# Fitting a helical minibinder to an AraC family regulator

A tryptophan on one of the target's helices marks this binding site, in a neighborhood that mixes hydrophobic and acidic side chains. The target is an AraC family transcriptional regulator from Corynebacterium hindlerae, possibly a single domain of it, and the binder is a 71-residue miniprotein that meets it with two helices.

Target sequence: MYLTDPHPDDFSVFDVAPVATVVVRRRAVSGAQVPQLYDAALARISAATKFGDVIAHGPPFSLFRSLGDTMDVDIGVPGVLTAVDPNLLVSELPGGPLARLSYRGPQEQLPLAWAEFSARIAGQGLATIGPTWESYVDHPHRTDLYSVVA

Starting binder: RDEEELARLVRELAARMRQAREIREEFERWREENGEDDEEAERYYRYWFYYLMFEMRILIERILDLLARMQ

Predicted structure:
Amino acid sequence: MYLTDPHPDDFSVFDVAPVATVVVRRRAVSGAQVPQLYDAALARISAATKFGDVIAHGPPFSLFRSLGDTMDVDIGVPGVLTAVDPNLLVSELPGGPLARLSYRGPQEQLPLAWAEFSARIAGQGLATIGPTWESYVDHPHRTDLYSVVA
Amino acid sequence: RDEEELARLVRELAARMRQAREIREEFERWREENGEDDEEAERYYRYWFYYLMFEMRILIERILDLLARMQ
């Protein structure tokens, strides 16, 4: 399972199958709403996992469906939903060729890591062609960035 | 003009990065002096830090978008 790779290269491109997920989905999220959204979403998933309604197969993530003045985001875990929960959706992380950058620096510089990641993808002659996501492998010490590429 | 907009975005990003570093450093000093006794103060610093993280991410995306168009 690539989402739990203990020793990734700094930057890599590789081909994987889609991964099933369970997410909280929100649209048109403003910056002021972000801290509360993350707190509530992660608490919901954690509770559902402890109760057995979610079987998690990997670390939590944020998938960015769009980023602009507001964002559309999925916050969740790789895994399966075993019971109906009106606040949780079954979804997936896309497969195909992915790029990954494993970030271990100061948390306030994570946005700059996205800029470096974009430059590394372009330097390989590739383009981002789908959603992007962050996987919180060892918060706050390691965050892996992902992009679908072609 | 794209160059003027790029300069504005870069200045704003620099200001937000300075703010985020200051909030993190202030929070770390506060925790060293007080432990984790005051959950309201801890929530305040955490939320301001993550709010700035989001704003910086949006600024980065706008800057990258602009650079792609300007080549």

Every gain, loss or lack of change described here is a computational estimate, and the structures too are computed rather than measured. Each round mutates the parent, meaning the best binder so far, and is judged against it.

## The middle of helix 2

Q: What happens if we change arginine 57 to glutamine and glutamate 61 to aspartate?

A: The pair is expected to reduce affinity sharply. In the parent, Arg57 lies against the target's Phe64, Leu67 and Trp114 and forms a salt bridge with its Glu134, while Glu61 rests on target Leu67. The mutant cannot be placed on the target with confidence, and this round cannot divide the blame.

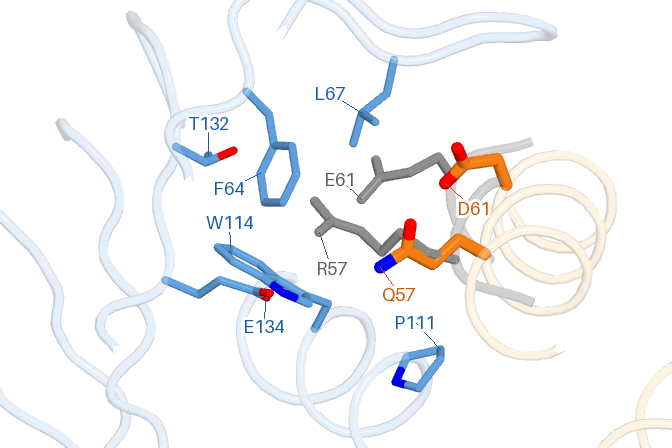
Arginine 57 to glutamine and glutamate 61 to aspartate, with old side chains gray, new ones orange, and target residues including Leu67, Trp114 and Glu134 blue. Throughout, dashed lines are the polar contacts of just the one model drawn; the text follows the consensus of the predictions, so the two can differ.

Q: What about arginine 57 to phenylalanine on its own?

A: This is predicted to be strongly deleterious, again with no reliable bound structure. A ring might seem suited to the target's Phe64 and Trp114, but it cannot form a salt bridge with Glu134. Arginine probably fits because it combines a long, flexible stem with a charged tip.

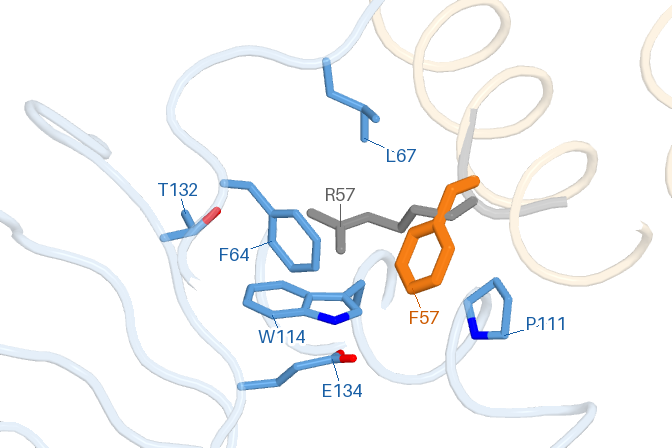
Arginine 57 to phenylalanine, beside target Phe64, Trp114 and Glu134.

## Along helix 2 and across to helix 1

Q: Suppose we change tyrosine 51 to isoleucine and glutamate 61 to tryptophan?

A: We get a poorer predicted binder. Position 51 trades target Gly31 for Pro35, and Trp61, for all its bulk, only grazes target Leu67. New contacts from Phe54 to target Ser30 and from Ile60 to target Leu112 apparently do not compensate.

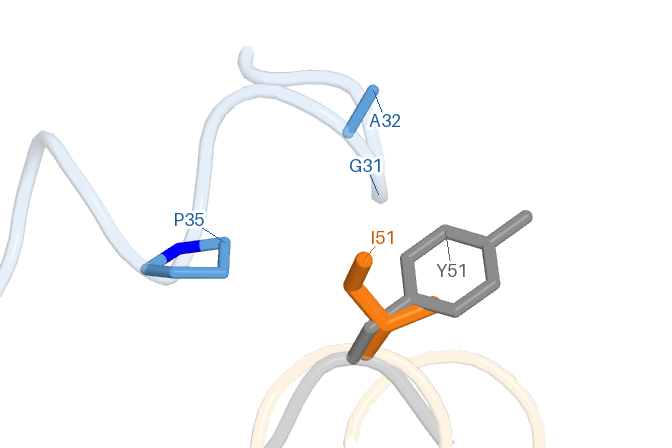
Tyrosine 51 to isoleucine, near target Gly31, Ala32 and Pro35.

Q: How do arginine 62 to methionine and leucine 64 to alanine fare?

A: Together they are predicted to diminish binding. Uncharged methionine gives up the salt bridge to target Asp69, and the short alanine no longer reaches target Ala115. Either loss could be responsible.

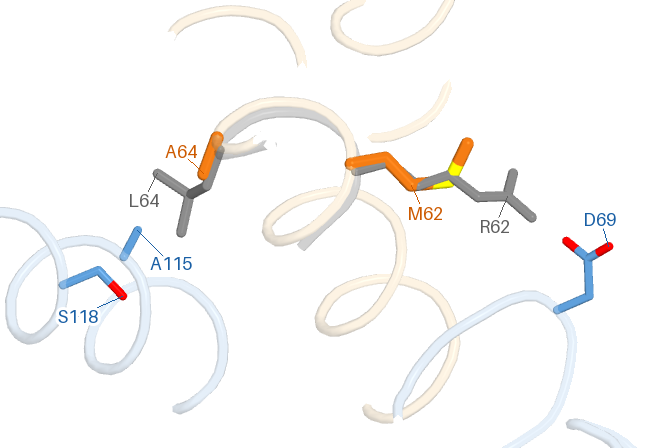
Arginine 62 to methionine and leucine 64 to alanine, with target Asp69, Ala115 and Ser118.

Q: And methionine 53 to phenylalanine with methionine 56 to arginine?

A: This is a far poorer predicted binder. The parent's Met53 nestles among target Gln107, Glu108, Leu110 and Pro111, and Met56 also covers that proline. The mutant has no trustworthy placement, so we can only infer that a rigid ring, a new charge, or both disturb a patch that flexible methionines accommodate.

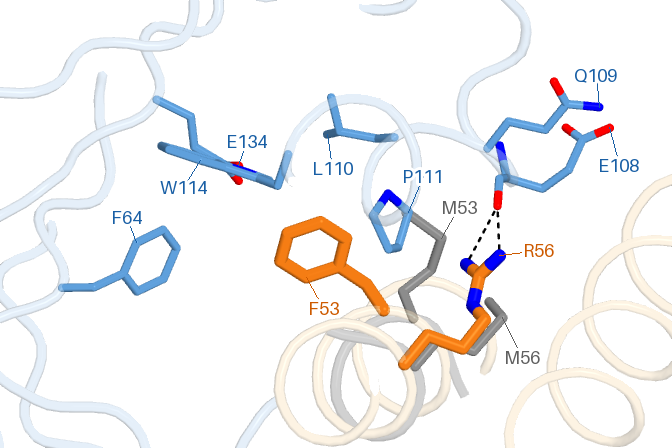
Methionine 53 to phenylalanine and methionine 56 to arginine, around target Glu108, Leu110 and Pro111.

Q: What follows from arginine 24 to asparagine, on helix 1, plus leucine 64 to threonine?

A: These mutations are expected to reduce affinity. Arg24 lies along target Glu108 and pairs with its charge, whereas the shorter, neutral asparagine hardly reaches it. Thr64 meanwhile loses target Ala115 and just brushes Ser118, so the cost cannot be assigned to one position.

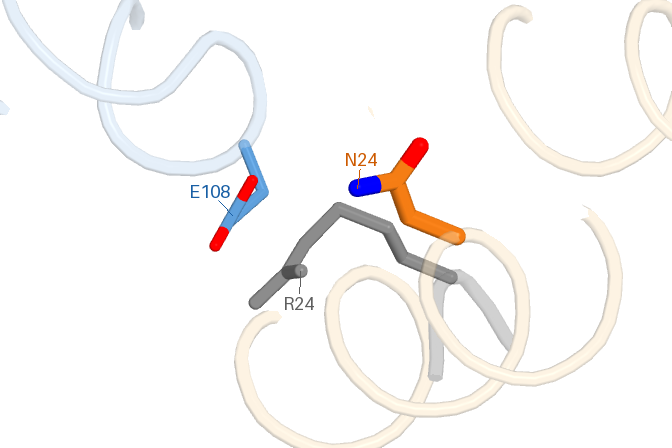
Arginine 24 to asparagine, opposite target Glu108.

Q: What does methionine 53 to serine do alone?

A: It is predicted to be deleterious. Serine keeps only a faint touch on target Gln107 and Pro111, although Arg57 gains a hydrogen bond to target Thr132. A small polar side chain probably leaves bare the surface that methionine covers.

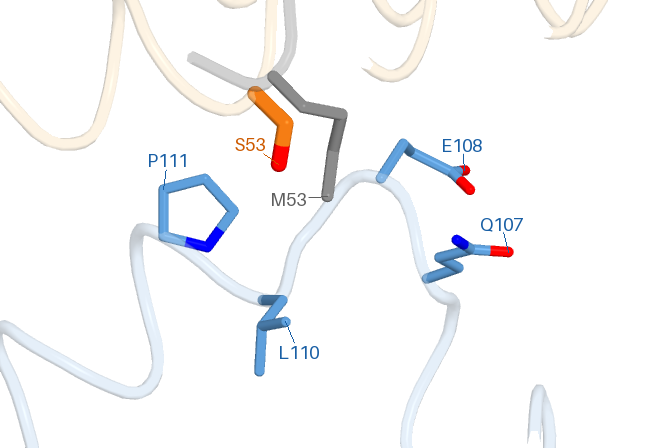
Methionine 53 to serine, with target Gln107, Glu108, Leu110 and Pro111.

Q: What if we combine glutamate 61 to tryptophan with leucine 64 to histidine?

A: The combination is predicted to diminish binding. His64 keeps the contact with target Ala115, but Trp61 again skims target Leu67. Elsewhere, binder Met53, Ile58 and Ile60 lose target Glu108, Leu67 and Ala115, respectively. Binder Arg21 and Ile60 pick up other contacts, suggesting a shifted fit.

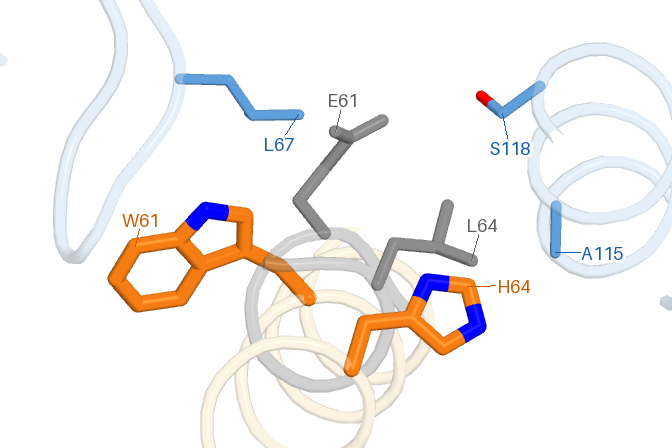
Glutamate 61 to tryptophan and leucine 64 to histidine, near target Leu67, Ala115 and Ser118.

Q: Where do tyrosine 51 to arginine and methionine 53 to leucine take us?

A: They are predicted to be roughly neutral, and the parent stays. Arg51 keeps target Gly31 and adds Ala32, while Leu53 holds target Glu108 and Pro111 but releases Gln107 and Leu110. Binder Arg21 also reaches target Glu108, and binder Tyr50 hydrogen bonds to target His139. Leucine may be an adequate hydrophobic substitute, or gains and losses may cancel.

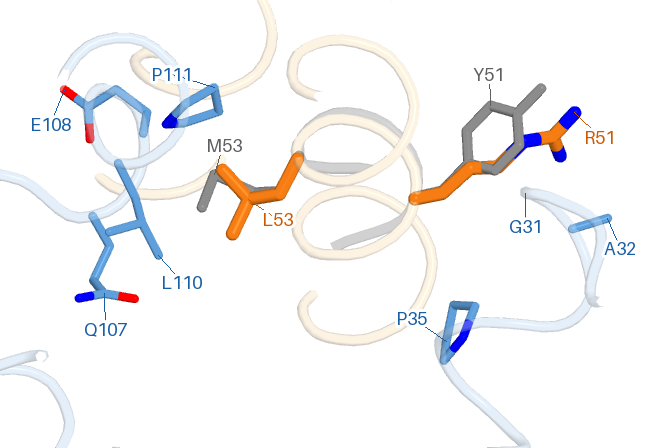
Tyrosine 51 to arginine and methionine 53 to leucine, with target Gly31, Ala32, Glu108 and Pro111.

Q: How does the binder respond to glutamate 61 to proline?

A: The mutation is expected to reduce affinity. Position 61 and binder Ile58 both lose target Leu67, despite new contacts elsewhere. Proline lacks the backbone hydrogen that helical bonding uses, so it may distort this part of helix 2.

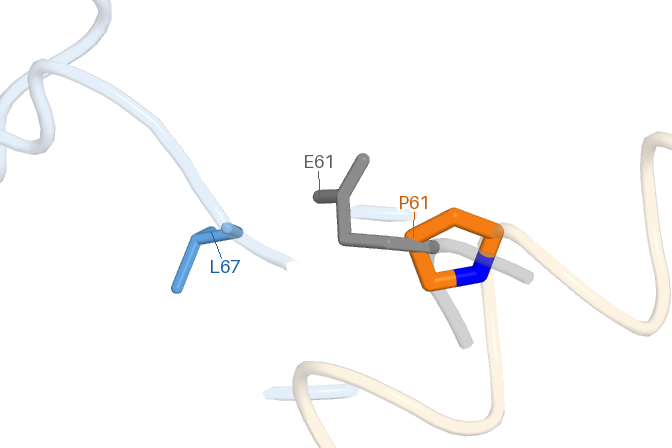
Glutamate 61 to proline, beside target Leu67.

Q: What comes of tyrosine 51 to histidine and phenylalanine 54 to isoleucine?

A: The result is a poorer predicted binder. His51 adds a hydrogen bond to the backbone of target Gly31 and a contact with Pro35, and Arg57 bonds to target Thr132. Ile54 retains target Val34 and Met71 but loses Gly31. Removing the phenyl ring may outweigh the new bonds, though neither mutation is tested alone.

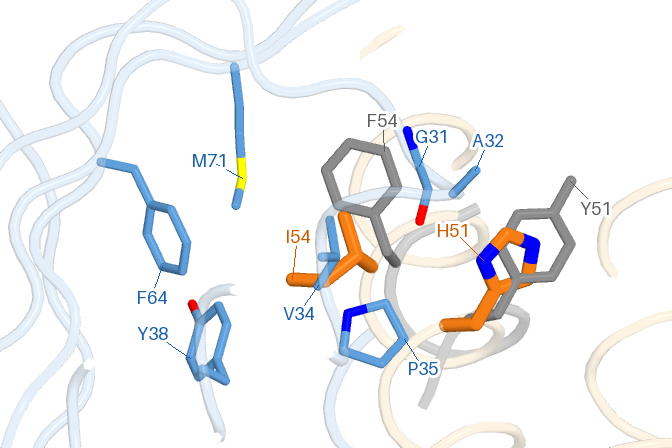
Tyrosine 51 to histidine and phenylalanine 54 to isoleucine, among target Gly31, Val34, Pro35 and Met71.

Q: And tyrosine 51 to aspartate by itself?

A: This is predicted to be deleterious. Tyrosine rests on target Gly31, while aspartate makes only glancing contact with Gly31, Ala32 and Pro35. A short, charged side chain seems a poor cover for these small nonpolar residues.

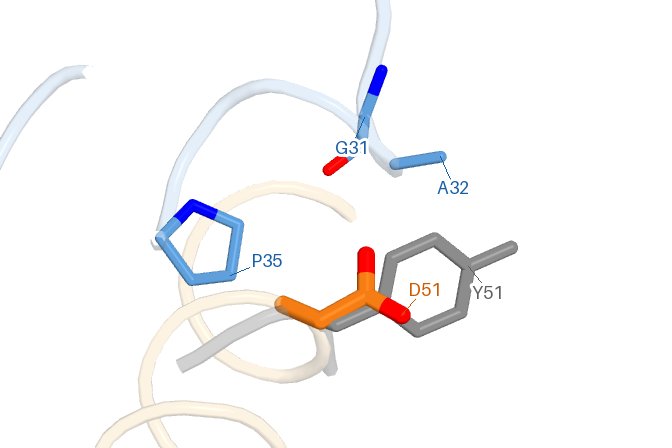
Tyrosine 51 to aspartate, facing target Gly31, Ala32 and Pro35.

Q: What should we expect from arginine 57 to histidine?

A: It is predicted to diminish binding greatly, leaving no dependable model of the complex. Histidine is shorter and mostly uncharged at neutral pH. Like glutamine and phenylalanine, it presumably cannot match arginine's combination of reach and charge near target Trp114 and Glu134.

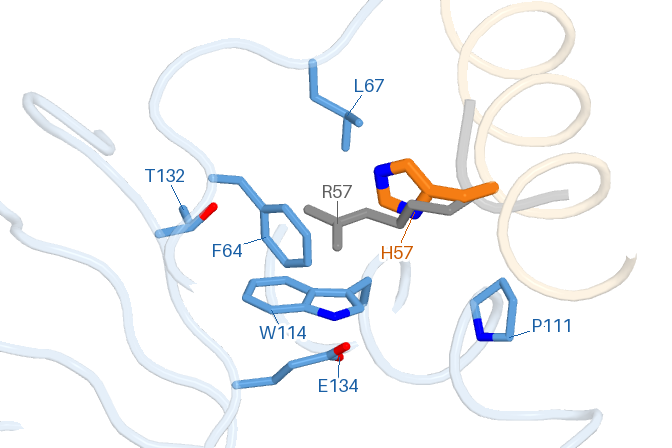
Arginine 57 to histidine, with target Phe64, Leu67, Trp114 and Glu134.

Q: Suppose we change methionine 53 to threonine and methionine 56 to valine?

A: The pair is expected to reduce affinity. Val56 still sits on target Pro111, but Thr53 scarcely meets target Gln107, Glu108 and Pro111. Some contacts appear elsewhere, while Ile60 loses target Ala115. The resemblance to the serine round suggests, without proving, that position 53 is again underfilled.

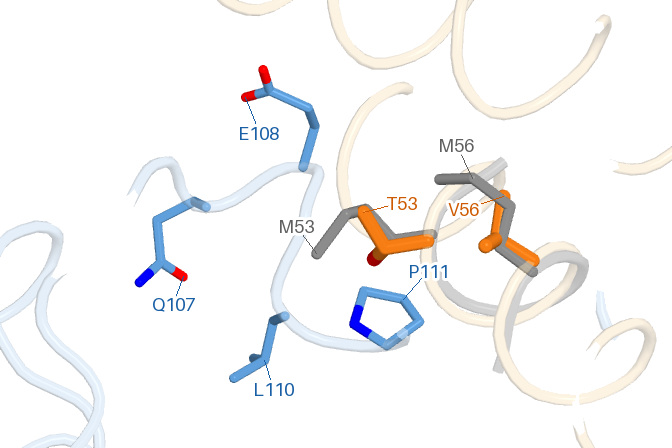
Methionine 53 to threonine and methionine 56 to valine, by target Gln107, Glu108 and Pro111.

## The early turns of helix 2

Q: With the starting design still the parent, what does tyrosine 50 to arginine do?

A: It is expected to enhance affinity, and this design becomes the parent. Tyr50 only brushes target His139, whereas Arg50 lies against target Pro35 and Tyr38 and forms a salt bridge with Asp39. Binder Arg21 also gains target Glu108. The benefit plausibly comes from giving an underused position both packing and a complementary charge.

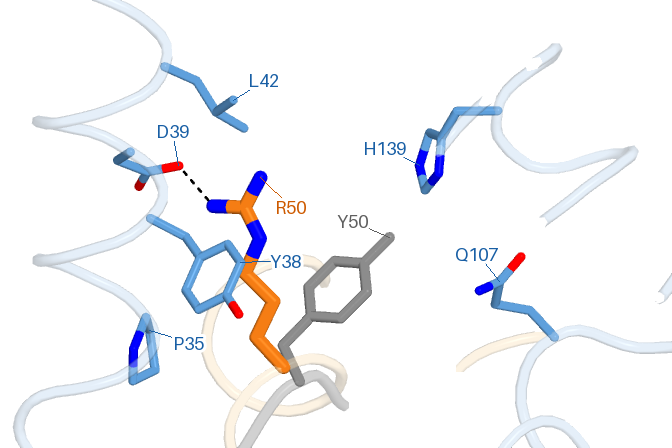
Tyrosine 50 to arginine, with target Pro35, Tyr38, Asp39 and His139.

Q: On this parent, what about tyrosine 47 to histidine and, farther along the helix, isoleucine 60 to valine?

A: They are predicted to be beneficial, and both are carried forward. His47 contacts target Pro35 as tyrosine does. Val60 keeps target Pro111 and Ala115 but drops the Leu112 contact that Ile60 makes in this parent. The contacts do not explain the gain.

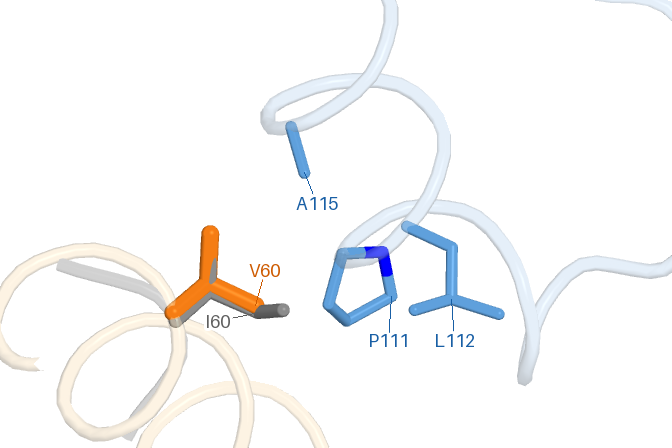
Isoleucine 60 to valine, near target Pro111, Leu112 and Ala115.

## Helix 1 and the edge of the interface

Q: What happens with methionine 17 to leucine and glutamate 55 to valine?

A: The pair is predicted to boost binding and is kept. The parent's Met17 touches target Gln109 and Leu112, while Leu17 touches Glu108 and Gln109. Position 55, on helix 2, makes no lasting target contact before or after. Removing a negative charge might help near an acidic target, but its effect cannot be separated from leucine's.

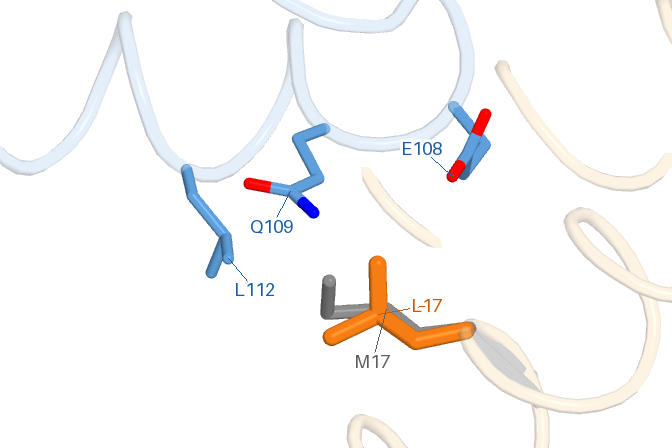
Methionine 17 to leucine, with target Glu108, Gln109 and Leu112.

## The whole interface

The best design carries Leu17, His47, Arg50, Val55 and Val60. It is a far better predicted binder than the start, and its interface is modelled with confidence.

Final binder: RDEEELARLVRELAARLRQAREIREEFERWREENGEDDEEAERYYRHWFRYLMFVMRILVERILDLLARMQ

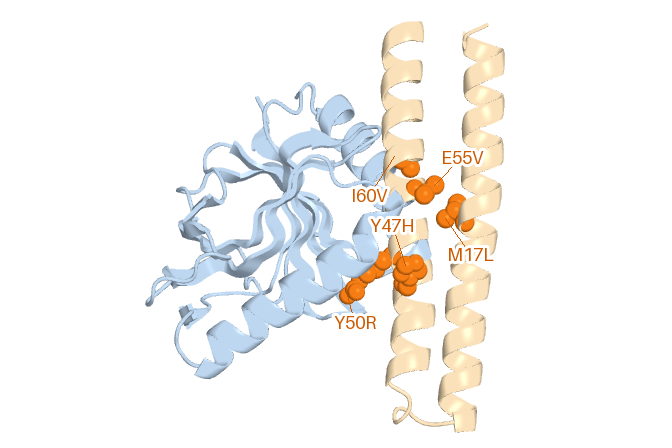
The final complex, with the target pale blue, the binder pale orange and side chains that differ from the start as orange spheres.

The predictions favor arginine at binder position 57, against the target's Phe64, Leu67 and Trp114. Every design replacing it fares far worse, although its salt bridge to Glu134 is absent from the final model, so that bond may not be the whole reason. They also favor a sizeable, nonaromatic hydrophobic residue at 53, over target Pro111: methionine, or possibly leucine.

Around these, the favored design covers nonpolar surface. Binder Tyr51 and Phe54 meet target Gly31, Ile58 and Glu61 meet target Leu67, and Met56 and Val60 meet target Pro111. Positive side chains answer the target's acids, most clearly Arg50 at target Asp39. In the final model binder Arg46 joins it, and Arg24 still pairs with target Glu108, while the bridge from Arg62 to target Asp69 is gone. Leu17, His47, Val55 and Val60 are supported only in pairs.

The predictions disfavor small polar residues at 53, aspartate at 51 and proline at 61. On the weaker evidence of paired mutations, they also argue against tryptophan at 61 and against replacing Arg24, Phe54 or Leu64.